# Mutating a minibinder against a bacterial NAD(P)-binding domain protein

The target is a bacterial NAD(P)-binding domain-containing protein, or possibly one domain of it: MPALVVGADTPQGAKIIDALTQRDGDLRAFVSTSDARGHLLARGIPAANGDVSDGSHVGGAAYGAFCVICVSTATHDERERAFAGTPEAVVAQWADGFKDAGVARIIWVSCDDVDGSALADIGAEFVSIVFDKTAPSRVLHLVDADTV

The starting design is a helical minibinder of 70 residues: SNEEVEAVVERLAAEWGLNKDEKWELSVVSHVLARKKDAEEARSQLREGIPALSEEQIERVVAAIEELLQ

Computed backbone of the complex, before any changes:
Amino acid sequence: MPALVVGADTPQGAKIIDALTQRDGDLRAFVSTSDARGHLLARGIPAANGDVSDGSHVGGAAYGAFCVICVSTATHDERERAFAGTPEAVVAQWADGFKDAGVARIIWVSCDDVDGSALADIGAEFVSIVFDKTAPSRVLHLVDADTV
Amino acid sequence: SNEEVEAVVERLAAEWGLNKDEKWELSVVSHVLARKKDAEEARSQLREGIPALSEEQIERVVAAIEELLQ
Repeated sequence: MPALVVGADTPQGAKIIDALTQRDGDLRAFVSTSDARGHLLARGIPAANGDVSDGSHVGGAAYGAFCVICVSTATHDERERAFAGTPEAVVAQWADGFKDAGVARIIWVSCDDVDGSALADIGAEFVSIVFDKTAPSRVLHLVDADTV
Repeated sequence: SNEEVEAVVERLAAEWGLNKDEKWELSVVSHVLARKKDAEEARSQLREGIPALSEEQIERVVAAIEELLQ
């Protein structure tokens, strides 16, 4: 089952990507720059780059994914605000995109105080974890869990 | 519909021999275009994301998706 990491180019997202390479399932990434995309492509990981506040773009990348992993750190770049003016508004953009894409599971990886609760109400299985040294391993388990 | 968009993507990817990464990028851009209806954005995304595509191939993507929207 395909998994998408939004914020794959953040420090926390990079560790999650590394853990998810242990799976046989498809892994995909959404990143903020073409340079970050190029680094992931060189590792054999499909990646799209764009403005994270663009829920249509993030949602388009999520089409066909079973699970999306959302790293709260990705909402902090003030240069990525063309479609939403605050971190929570960015999360709302993601929620709209994932609902349209029909995503089945969302893992919110909380690295700060940003409120991810907009993702809990779109009809997908939703789990929130706090990022720490064990979080990449816990994400790996949650992606393939029967239910959350 | 998302299924019609994917059918276009599968056909063009097969015709052009796109690799896995290129096919997925084509899928992302095609779904965005179908939703936002912004052809100039789609052209820019395709140029950046699949540099091997010719301008004629890019126009075929846009035309095919816009035909679905009519």

The binder's second helix lies across a largely nonpolar stretch of the target formed by L41, P46, A47, A48, G60 and A61. Around it sit the target's H57 and Y63 rings and its charged R37, D54 and D100. The binder's first helix reaches Y63, while its third approaches the target's R37 and N49.

Every structure here, and every gain, loss or tie in binding, is a computational estimate rather than a measurement. Each candidate is built from the best design so far, called the baseline, and compared with it.

## V32->I and R35->Q

On binder helix 2, V32 rests against the target's H57, while R35 touches S56 and forms a salt bridge with D100. What happens to affinity when V32->I and R35->Q are introduced?

Predicted affinity falls, so the baseline stays. I32 still meets H57 and Q35 still meets S56, but the contact with D100 is gone and the binder shifts its position. Either the shorter, neutral glutamine or the bulkier isoleucine could be responsible.

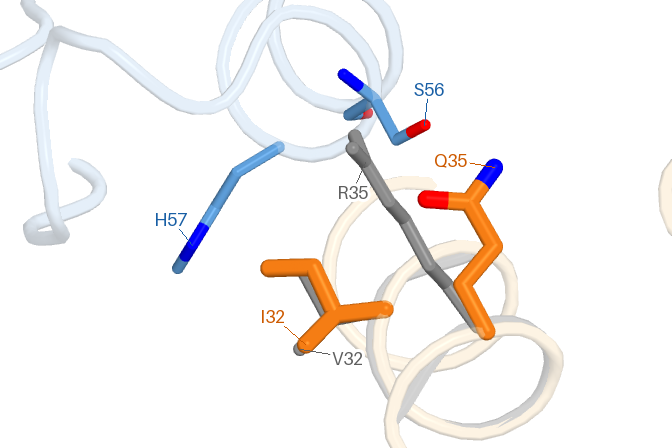
R35->Q and V32->I beside target S56 and H57, with the old binder laid onto the new pose, old side chains in gray, new ones in orange and target residues in blue. The close-ups each come from a single predicted structure, whose polar contacts are dashed; the text counts only contacts that most of the models share.

## W24->V and G49->W

The binder's W24, on helix 2, spreads over target R28, P46, A47, A48 and A61. On helix 3, the backbone of G49 hydrogen-bonds to target R37. Is binding better after W24->V and G49->W, or not?

It is predicted to be far worse, and both mutations are dropped. No reliable bound arrangement emerges, so there are no new contacts to inspect. Valine probably cannot fill the space of a broad ring, and tryptophan may not fit where glycine sits.

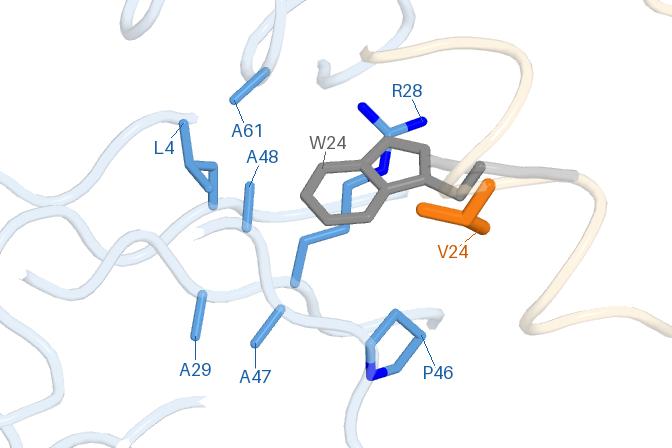
W24->V among target residues including R28, P46, A47, A48 and A61.

## H31->M

H31, on binder helix 2, leans against the target's Y63. Is H31->M bad news for binding?

Yes, predicted binding suffers, and histidine stays. M31 still touches Y63, though the binder's R35 loses its packing against target D100. A flat ring may sit against the tyrosine better than a flexible chain does.

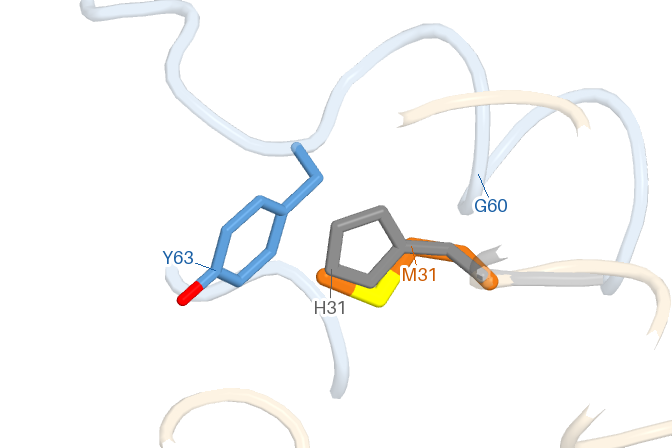
H31->M next to target G60 and Y63.

## Q45->L

Q45, on binder helix 3, only grazes the target's H57. Compare the Q45->L candidate with the baseline: which is expected to bind more tightly?

The candidate, by a wide predicted margin, and it becomes the baseline. L45 settles against H57, and the binder's K36 gains a contact with target F83. Leucine likely gives the histidine ring a nonpolar surface to rest on, without the cost of stripping water from a polar amide.

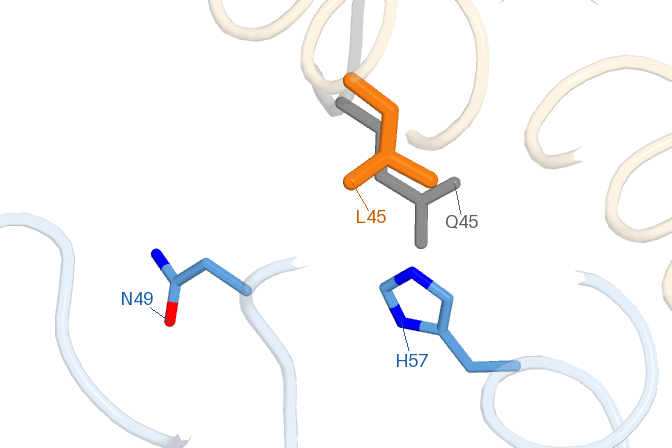
Q45->L near target N49 and H57.

## S27->D and E48->P

The binder's S27, on helix 2, brushes target Y63, and its E48, on helix 3, hydrogen-bonds to target N49. True or false: the candidate with S27->D and E48->P is predicted to bind less tightly than the baseline?

True, its computed binding is far weaker, and neither mutation is kept. The binder can no longer be placed on the target with confidence. Proline may distort helix 3 and cannot make glutamate's hydrogen bond, while aspartate may bring an unpaired charge to the interface.

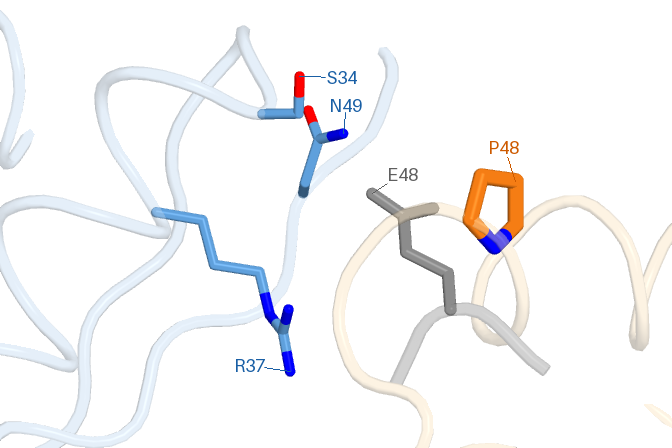
E48->P near target S34, R37 and N49, with the candidate laid onto the earlier design's pose.

## W16->F

W16 sits on binder helix 1 and makes no lasting contact with the target. Would the W16->F candidate bind less well than the baseline?

No, it is expected to bind about as well, and the baseline stands. F16 also stays clear of the target, which probably explains why trading one aromatic ring for another matters so little.

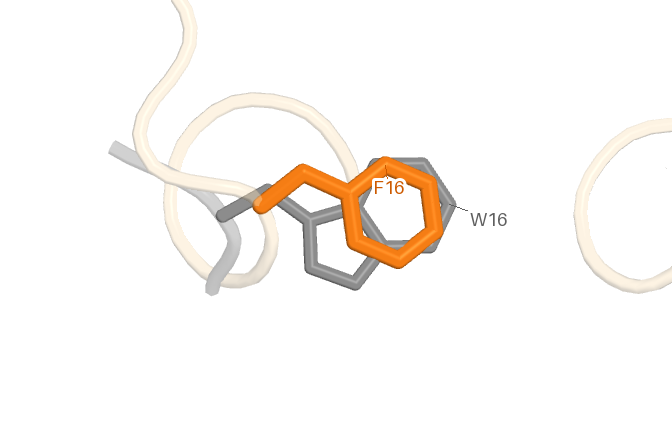
W16->F, with no target residue close enough to be drawn.

## V32->A

Back on helix 2, the binder's V32 lies against target H57. What happens to affinity with V32->A?

Predicted affinity holds steady, and valine is retained. A32 only skims target S56, H57 and G60. The binder's R35 exchanges its salt bridge to D100 for hydrogen bonds with S56 and the D100 backbone. These may offset the lost packing, or valine may simply contribute little.

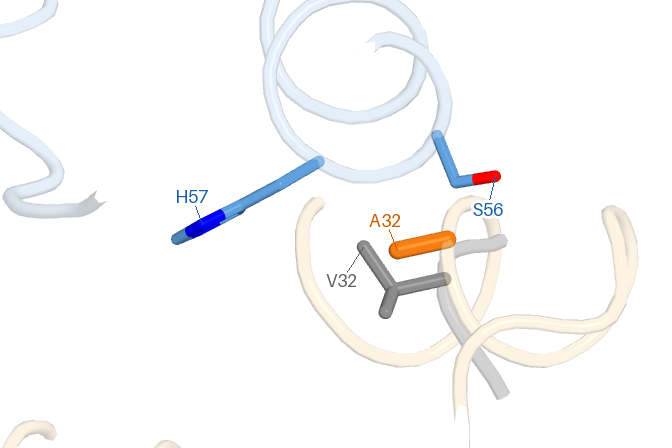
V32->A beside target S56 and H57.

## E6->D and E25->D

The binder's E6, on helix 1, touches target Y63, and its E25, on helix 2, forms a salt bridge with target R37. Is binding better after E6->D and E25->D shorten both side chains, or not?

No, the prediction is much worse, so both glutamates stay. D6 keeps its contact with Y63 and adds a hydrogen bond, and D25 still pairs with R37. Elsewhere, binder D21, R35 and K36 lose their packing against target P46, S56 and F83, respectively. The shorter acids may reach their partners only by pulling helix 2 out of its best fit.

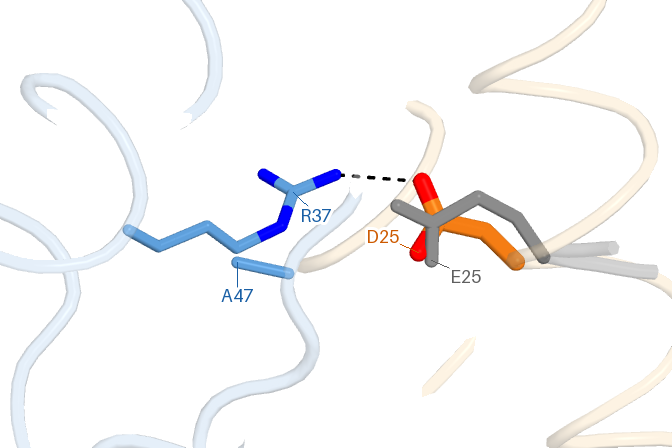
E25->D with target R37 and A47.

## E6->D and E48->R

Here E6->D, at the binder's helix 1 contact with target Y63, comes with E48->R, which reverses the charge of the helix 3 residue bonded to target N49. Is this pair bad news for binding?

Yes, modelled binding weakens, and the pair is set aside. D6 again hydrogen-bonds to Y63, but R48 loses N49 and only grazes target R37, another positive residue. The binder's R35 also loses its S56 contact and D100 salt bridge. The missing N49 bond is a plausible cause, though D6 may share the blame.

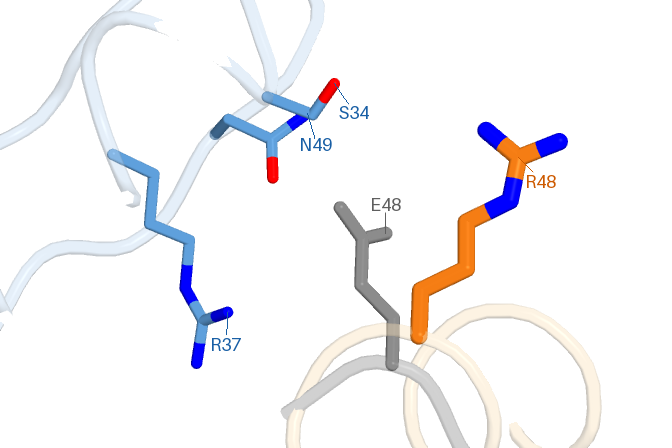
E48->R near target S34, R37 and N49.

## H31->Y and L45->N

The binder's H31, on helix 2, meets target Y63, and its L45, on helix 3, meets target H57. Between the baseline and a candidate with H31->Y and L45->N, which is expected to bind more tightly?

The baseline is predicted to be far tighter, and it remains. Y31 touches target G60 and Y63, but N45 has no stable partner, and binder G49 loses its backbone bond to target R37. Losing leucine's nonpolar contact is the likelier cause, given the effect of Q45->L alone.

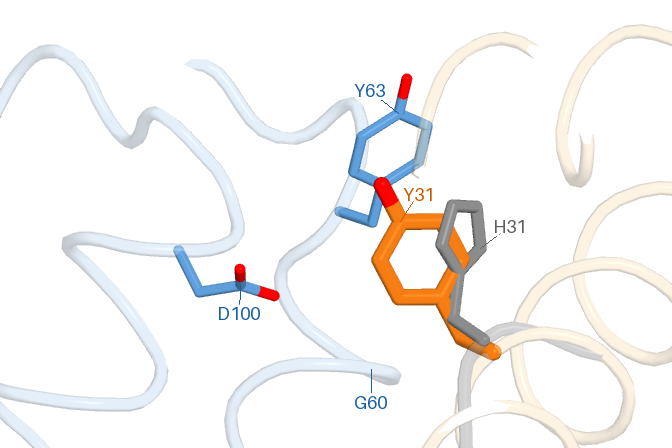
H31->Y beside target G60, Y63 and D100.

## D21->W

D21, early in binder helix 2, rests on the target's P46. True or false: D21->W gives weaker predicted binding than the baseline?

True, the candidate is computed to bind less tightly and is not kept. W21 reaches target L41 as well as P46, so the contacts alone don't explain the loss. Tryptophan may be too large or rigid to sit comfortably here.

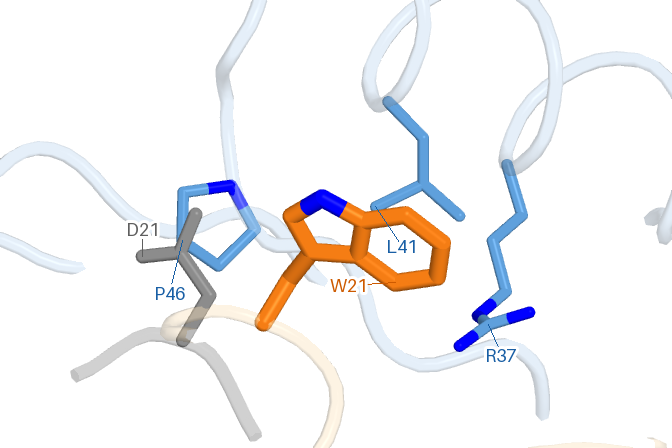
D21->W near target R37, L41 and P46.

## E48->D

E48->D keeps the charge but shortens the binder's helix 3 side chain that hydrogen-bonds to target N49. Would this candidate bind less well than the baseline?

Yes, less well by prediction, so glutamate stays. D48 loses the N49 bond and makes only glancing contact with target R37. Since the charge is unchanged, reach seems to matter at this position.

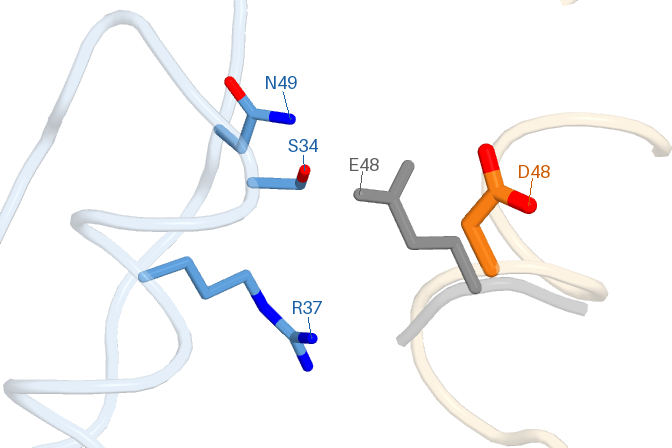
E48->D with target S34, R37 and N49.

## N2->S and V28->A

On binder helix 1, N2 touches target Y63 and hydrogen-bonds to the backbone of D100. On helix 2, V28 sits over target G60 and A61. What happens to affinity when N2->S and V28->A are introduced?

Predicted affinity drops sharply, and neither mutation goes forward. S2 keeps the Y63 contact but loses the hydrogen bond, while A28 hardly reaches G60 and A61. Those target residues are so small that the binder probably has to supply the bulk, although either loss could drive the result.

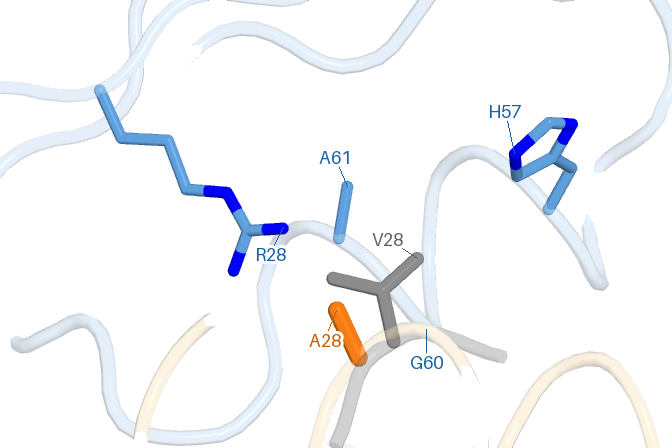
V28->A among target R28, H57, G60 and A61.

## D21->L and W24->F

On binder helix 2, D21 touches target P46. A turn away, W24 covers target R28, P46, A47, A48 and A61 and hydrogen-bonds to the A61 backbone. Is binding better after D21->L and W24->F, or not?

Better, yes, according to the prediction, and both mutations enter the baseline. L21 nestles against target L41, G44, I45 and P46. F24 gives up the hydrogen bond and A48 but keeps its other contacts, and binder V28 now reaches A48. A salt bridge from binder K20 to target D26 is lost.

Leucine plausibly suits this nonpolar patch better than aspartate, without tryptophan's bulk. The smaller ring at position 24 may help too, so the credit belongs to the pair.

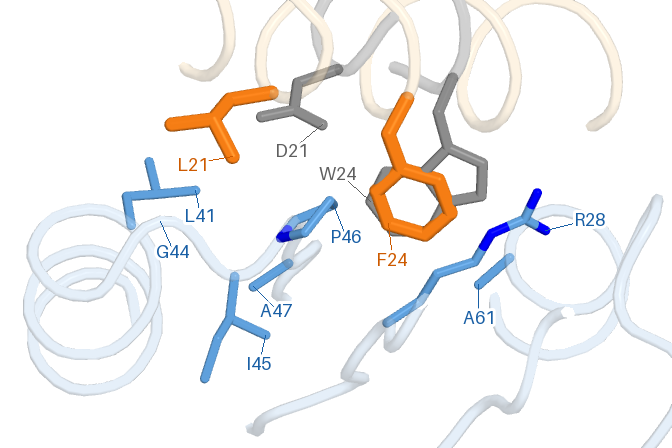
W24->F and D21->L against target R28, L41, G44, I45, P46, A47 and A61.

## L21->V and G49->E

The binder's L21 now covers target L41, G44, I45 and P46, while G49, on helix 3, holds target R37 through its backbone. Are L21->V and G49->E bad news for binding?

Yes, predicted binding suffers badly, and the baseline is unchanged. V21 loses G44 and I45. E49 keeps the backbone bond and adds both packing and a salt bridge with R37. Valine may be too short, or glutamate may carry a cost in crowding or lost hydration that its new contacts don't repay.

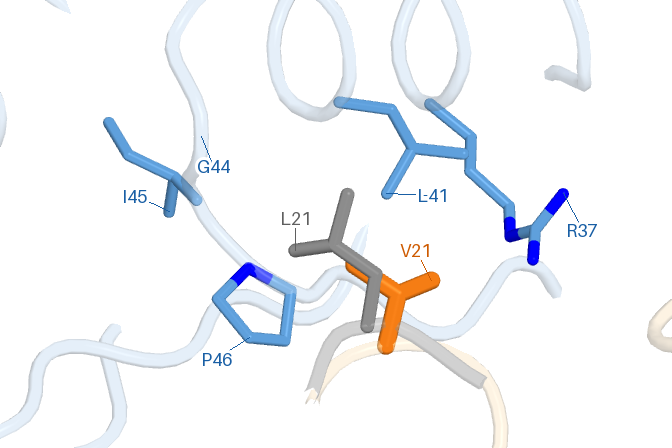
L21->V near target R37, L41, G44, I45 and P46.

## H31->Y

This time H31->Y comes alone, changing the binder's helix 2 ring that lies against target Y63. Which is expected to bind more tightly, the candidate or the baseline?

Neither; they look equivalent in the prediction, and histidine stays. Y31 touches target G59, G60 and Y63 and hydrogen-bonds to D100, yet the added contacts bring no clear gain. Either ring seems to serve, which further implicates L45->N in the earlier pairing.

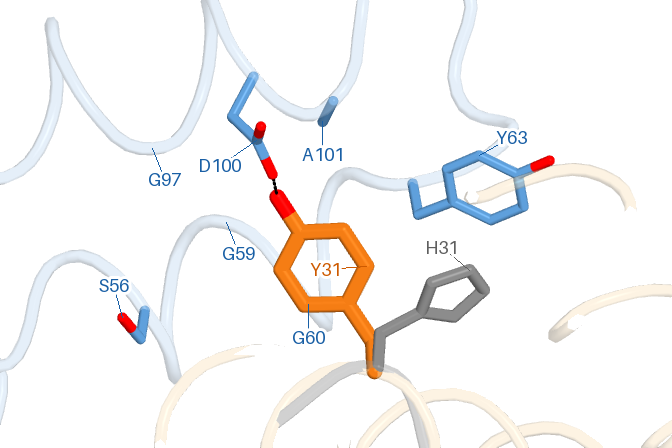
H31->Y among target residues including G59, G60, Y63 and D100.

## The design with D21->L, W24->F and Q45->L

The best design overall carries these three mutations: SNEEVEAVVERLAAEWGLNKLEKFELSVVSHVLARKKDAEEARSLLREGIPALSEEQIERVVAAIEELLQ

It is predicted to bind far better than the starting design, and its interface is modelled with confidence.

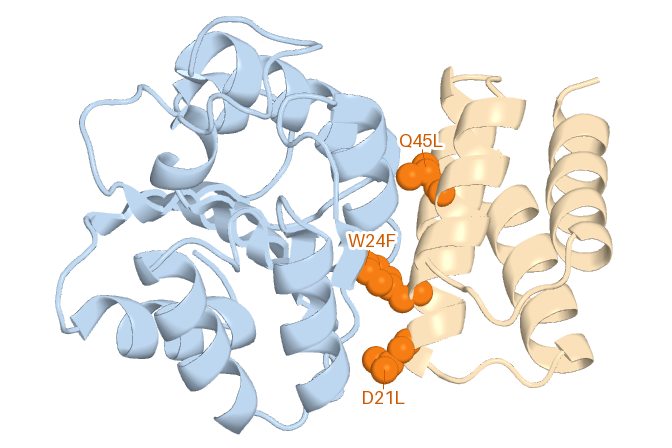
The whole final complex, with the target in pale blue, the binder in pale orange and the side chains that differ from the start as orange spheres.

## What this target wants from a binder

The predictions favor well-sized nonpolar side chains on helices 2 and 3. The clearest case is leucine at binder position 45, against target H57. Leucine at 21 and phenylalanine at 24 are favored as a pair around target P46, with valine at 28 covering target G60 and A61. Position 31 appears to want a ring beside target Y63, while position 32 tolerates alanine as well as valine.

Among polar contacts, the favored design keeps binder E25 and the G49 backbone on target R37, N2 and R35 on target D100, and K36 on target D54, though none is tested alone. Glutamate is preferred to aspartate at binder position 48, even though its bond to target N49 is not among the final model's contacts.

The predictions argue against a polar amide at binder position 45, tryptophan at 21 and methionine at 31. Paired mutations also suggest caution about valine at 21 or 24, alanine at 28, shorter acids at 6 and 25, proline or arginine at 48, and larger residues in place of G49. Extra contacts alone are a poor guide to predicted affinity here, so choose side chains whose size and chemistry match the patch they face.